# Nanobody variants against a ParE-like toxin domain

The target was a ParE-like toxin domain-containing protein from Poribacteria bacterium.

Target sequence, possibly one domain of the protein: MNNSQFEHIRNQKFITLLRKLPTHIQRRAAKQFQILQDHPLYPSLHFKKVSGLWSLRITDDYRALGYEENGTIIWFWIGKHDEYERRI

Starting nanobody, numbered sequentially along the chain: QVQLVESGGGSVQPGESLRLSCQASGRIYRTVFTAWYRQAPGKQRELVARILGNGGIIYGDSAWGRFTISRDNTRNTVYLQMTSLNVEDTAVYYCNGLFLLNSSRSDVDDYWGRGTQVTVSS

Every structure and outcome here was computed, and none was measured in a lab.

## The CDR1 and CDR3 loops

The first variant put valine in place of Leu98, in the binder's CDR3. The starting design, which served as the working design, had no reliable placement on the target, so Leu98 had no known partners. Predicted affinity decreased. Valine is shorter and branches nearer the backbone, but the variant could not be placed reliably either, so no contact explained the loss.

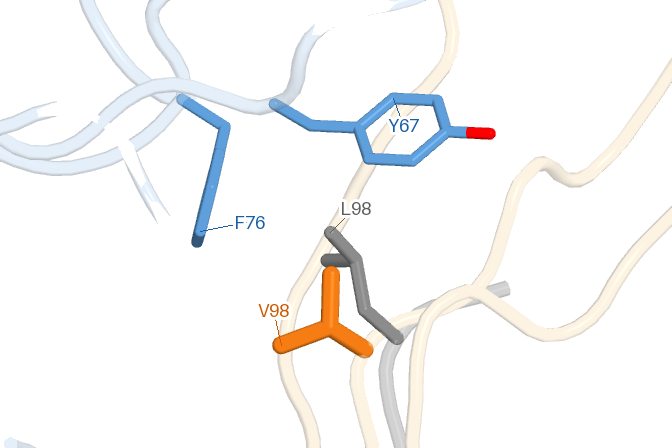
Valine in place of binder Leu98 near target Tyr67 and Phe76, with the old side chain gray, the new one orange and target residues blue, as in all close-ups. Throughout, dashed lines are the polar contacts of just the one model drawn; the discussion ignores those that don't recur across predictions.

Tryptophan in place of Val32, a CDR1 residue with no established contacts, was evaluated next, and the prediction was unfavorable. The binding position remained uncertain. A large double ring may have been hard to accommodate where a small side chain had been.

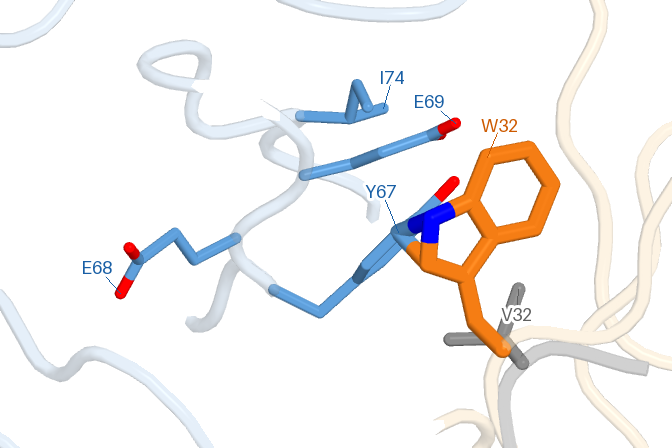
Tryptophan in place of binder Val32, with target Tyr67, Glu68, Glu69 and Ile74.

Threonine in place of Leu98, whose partners were still unknown, produced looser predicted binding than the working design. No dependable complex emerged. Threonine has roughly valine's shape with an added polar character, so both results were consistent with a need for leucine's longer hydrocarbon chain.

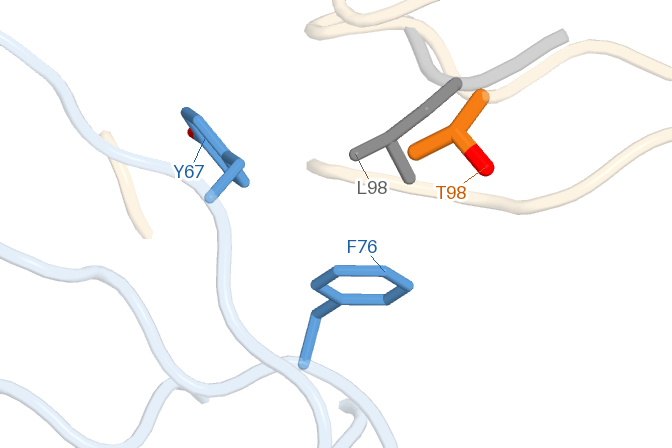
Threonine in place of binder Leu98, with target Tyr67 and Phe76.

Another variant carried tryptophan in place of Arg30, a CDR1 residue that likewise had no assignable contacts. Computed affinity fell. The substitution traded a flexible, positively charged side chain for a rigid aromatic one, but with the complex unresolved, it was unclear which difference mattered.

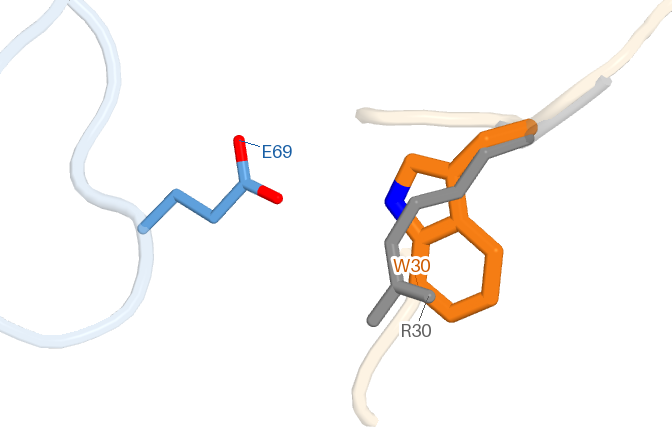
Tryptophan in place of binder Arg30, with target Glu69.

Asparagine in place of Asp110, in CDR3 and also without known partners, was predicted to be unfavorable for binding. The variant's orientation on the target stayed in doubt. Asparagine keeps nearly the same shape while dropping the negative charge, which suggested that the charge was useful.

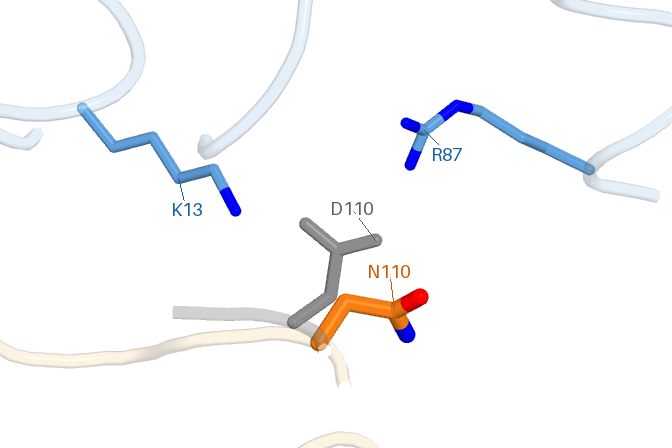
Asparagine in place of binder Asp110, with target Lys13 and Arg87.

Methionine in place of Thr34, a CDR1 residue with no identified partner, gave about the same predicted binding as the working design. The longer, less polar side chain did not settle the binder's position, and the substitution was not kept.

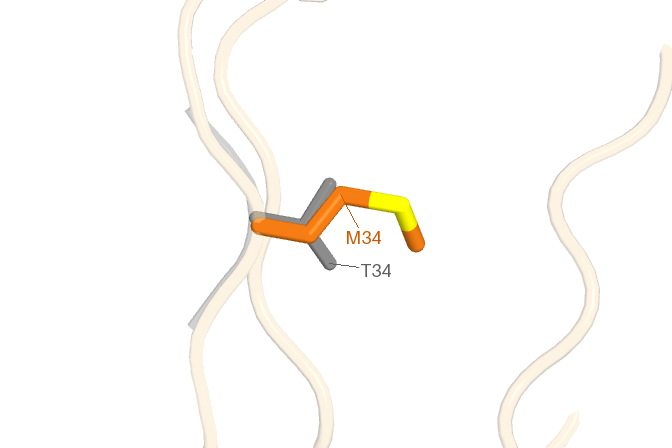
Methionine in place of binder Thr34, with no target residue near enough to be drawn.

The next variant had isoleucine in place of Leu100, in CDR3, where contacts were again undefined. Modelled affinity decreased. These residues have equal mass and differ in branching, so shape may have mattered, though there was no trustworthy interface to check this against. The starting sequence remained the working design.

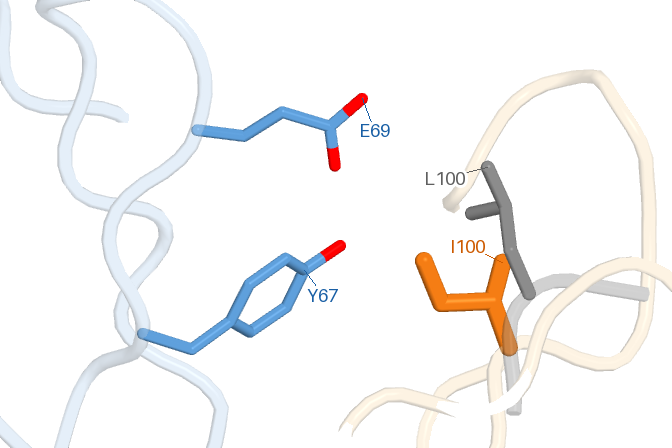
Isoleucine in place of binder Leu100, with target Tyr67 and Glu69.

## The CDR2 loop

Phenylalanine in place of binder Leu52, which had no assignable contacts in the working design, was then evaluated. The prediction was strongly favorable, and the variant became the working design. The binder now had a well-defined position, with its Phe52 resting against target Gly52 and Leu53, where a loop meets a strand. Glycine has no side chain and can leave the backbone open to a flat ring, while leucine offers a hydrophobic neighbor. The ring probably covered this patch better than the old side chain could.

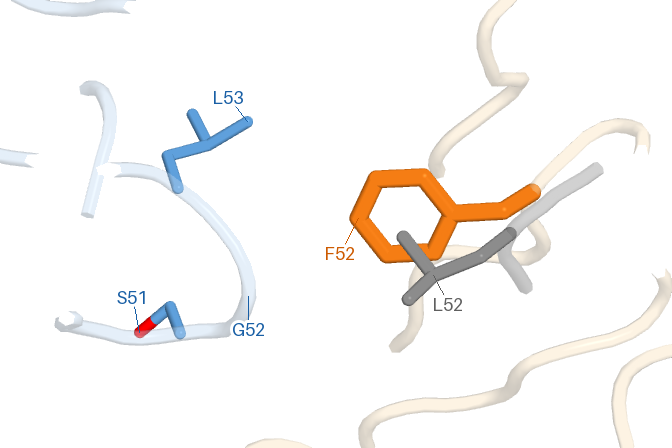
Phenylalanine in place of binder Leu52, with target Ser51, Gly52 and Leu53.

## CDR3 backbone and side chains

Binder Ser106 formed a hydrogen bond between its own backbone and that of target Gln12. Proline in place of Ser106 produced looser predicted binding than the working design. Proline made no persistent contact with the target, and binder Arg105 lost its packing against target Ile74. A new contact between binder Ile58 and target Gly52 did not make up for this. Proline lacks a backbone amide hydrogen and restricts the chain's shape, either of which could have disrupted this stretch of the loop.

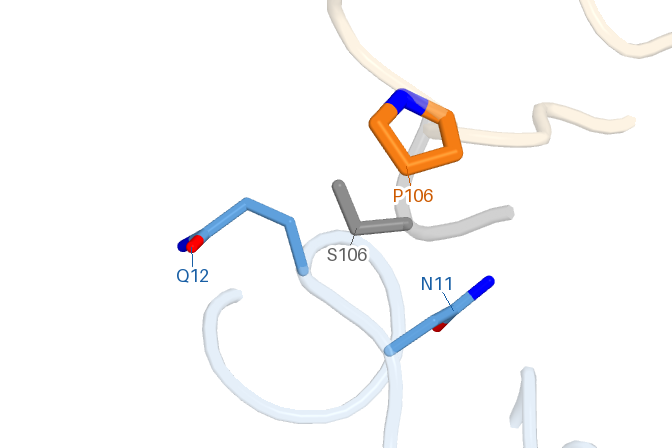
Proline in place of binder Ser106, with target Asn11 and Gln12.

A further variant put glutamate in place of Asp110, which now formed a salt bridge with Arg87 in a target helix. Predicted affinity increased, and the substitution was carried forward. Glu110 kept the same salt bridge, so the gain came with no new partner. Its extra methylene may have let the carboxylate meet the arginine with less strain. Together with the earlier asparagine result, this pointed to a preference for negative charge with a little more reach.

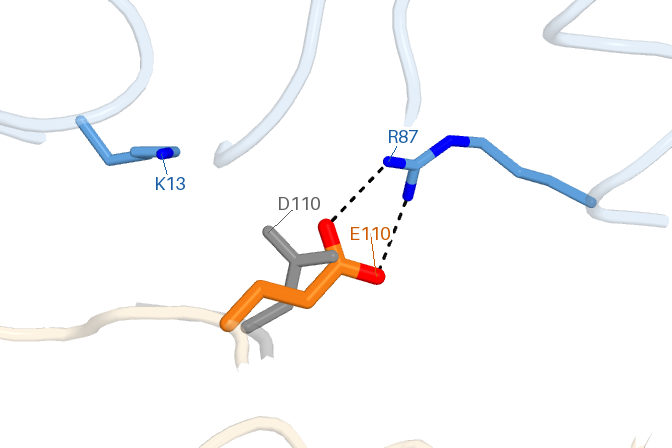
Glutamate in place of binder Asp110, with target Lys13 and Arg87.

Binder Leu98 lay against two aromatic residues on the target's strands, Tyr67 and Phe76. Isoleucine in place of Leu98 was evaluated, and the computed effect was unfavorable. Ile98 retained Phe76 but lost Tyr67, and binder Val108 also stopped packing against Tyr67. Like valine and threonine, isoleucine branches at the first side-chain carbon. Leucine branches one carbon farther out, which apparently helped it span both rings.

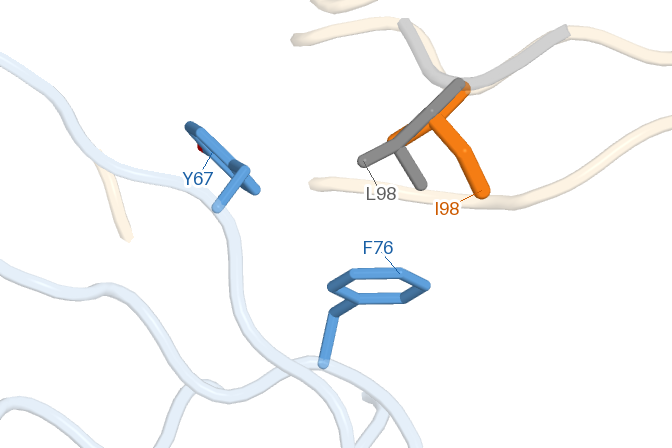
Isoleucine in place of binder Leu98, with target Tyr67 and Phe76.

## CDR2 at the target's Ser51 loop

Binder Ile58 sat against target Ser51 and Gly52. Glutamate in place of Ile58 produced much looser predicted binding than the working design. Glu58 still touched both residues, so the contacts alone did not explain the drop. A likely cost was holding a charged group against a neutral loop, partly away from water and with no salt bridge to compensate.

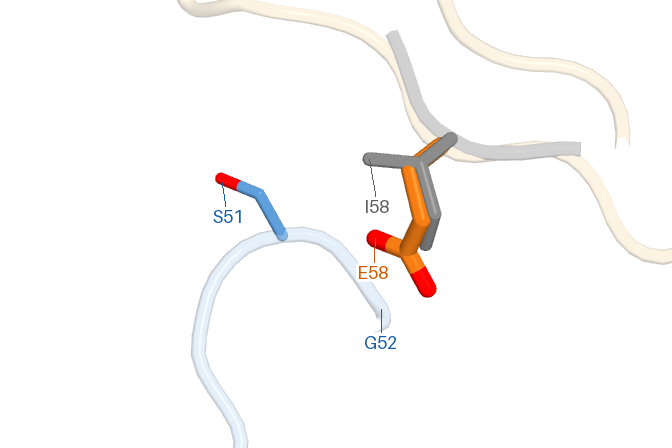
Glutamate in place of binder Ile58, with target Ser51 and Gly52.

The following variant placed valine in place of Ile58, against the same two target residues. Modelled affinity rose, and this became the working design. Val58 kept the contact with Ser51 and gave up the one with Gly52, so more contact was not necessarily better here. Considering glutamate as well, the position seemed to suit a compact, nonpolar side chain, perhaps because it let the loops settle together more easily.

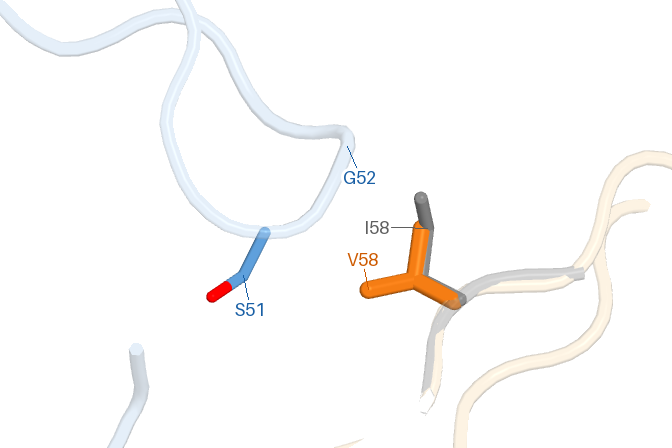
Valine in place of binder Ile58, with target Ser51 and Gly52.

## CDR3 beside the target's Asn11

In the working design, binder Val108 only grazed target Asn11, Lys13 and Tyr67. Serine in place of Val108 was predicted to be favorable and was kept. Ser108 formed hydrogen bonds to target Asn11 through both its backbone and its side chain. Valine had apparently gained little from these partly polar surroundings, whereas a small side chain with a hydroxyl could approach the asparagine and pair with its amide.

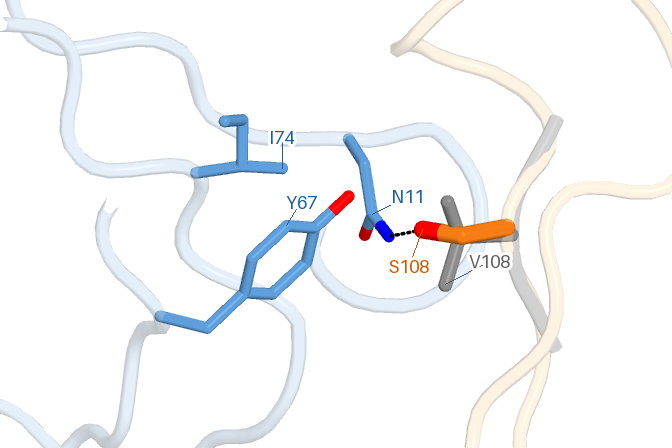
Serine in place of binder Val108, with target Asn11, Tyr67 and Ile74.

## The hydrophobic face around the target's Phe76

Binder Phe33, in CDR1, packed against target Leu53 and Phe76. Tryptophan in place of Phe33 gave looser predicted binding than the working design. Trp33 held on to Phe76 but lost Leu53, and binder Arg50 lost its hydrogen bond to the backbone of target Ser51. The larger ring system probably had to sit differently, disturbing the neighboring CDR2 contacts.

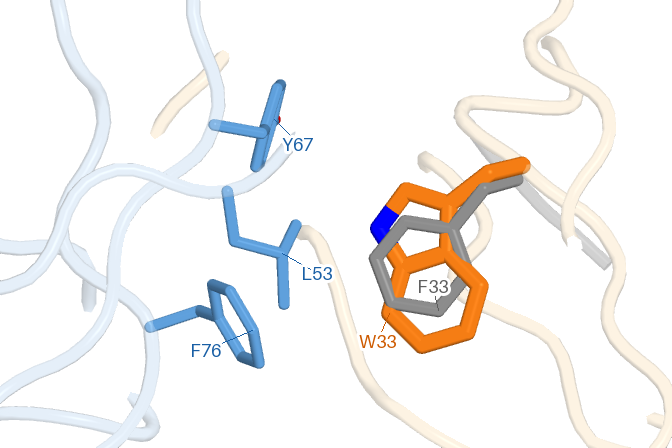
Tryptophan in place of binder Phe33, with target Leu53, Tyr67 and Phe76.

Another variant carried phenylalanine in place of Leu98, which still bridged target Tyr67 and Phe76. Predicted affinity decreased sharply. Phe98 touched both rings, but binder Ser108 lost its backbone hydrogen bond to target Asn11. The extra bulk may have displaced that part of CDR3, although one lost bond might not account for so large a drop. Smaller, differently branched and larger residues had all fared worse than leucine, suggesting a site with strict shape requirements.

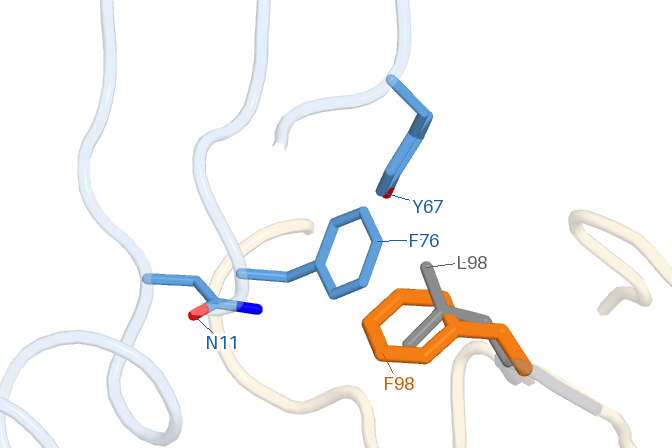
Phenylalanine in place of binder Leu98, with target Asn11, Tyr67 and Phe76.

## The complete interface

The best design carried four substitutions: phenylalanine in place of Leu52, valine in place of Ile58, serine in place of Val108 and glutamate in place of Asp110. It was predicted to bind far better than the starting nanobody, with a confidently modelled interface.

Final sequence: QVQLVESGGGSVQPGESLRLSCQASGRIYRTVFTAWYRQAPGKQRELVARIFGNGGIVYGDSAWGRFTISRDNTRNTVYLQMTSLNVEDTAVYYCNGLFLLNSSRSDSDEYWGRGTQVTVSS

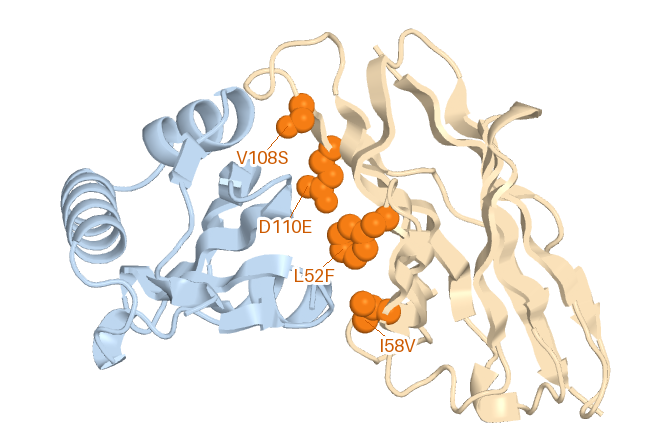
The whole final complex, with the target pale blue, the binder pale orange and the side chains that differ from the start as orange spheres.

## What the predictions favor

The predictions favored closely fitted hydrophobic side chains over the target's strands and adjoining loop. Binder Phe52, which brought the largest gain, covered target Gly52 and Leu53. Binder Phe33 bridged Leu53 and Phe76, Leu98 bridged Tyr67 and Phe76, and Val32 also lay against Tyr67. A small nonpolar residue at binder position 58 suited target Ser51.

Around that core, the models favored matched polar groups. Binder Ser108 hydrogen-bonded to target Asn11, Ser106 paired its backbone with target Gln12, and Glu110 formed a salt bridge with target Arg87. Further salt bridges joined binder Arg30 to target Glu69 and binder Asp109 to target Lys13, while binder Arg50 bonded to the backbone at target Ser51 and Arg87. Framework residues Tyr37, Gln44, Arg45 and Leu47 met the target's C-terminal end. There, binder Arg45 paired with target Glu83 but also lay near the like charges of Arg86 and Arg87. Of the partners in these last three sentences, only binder Arg30 was ever varied, so their individual importance remained uncertain.

The predictions argued against tryptophan at binder positions 30, 32 and 33, any of the tested replacements for Leu98, and isoleucine at 100. They also disfavored proline at 106, a negative charge at 58 and removal of the negative charge at 110.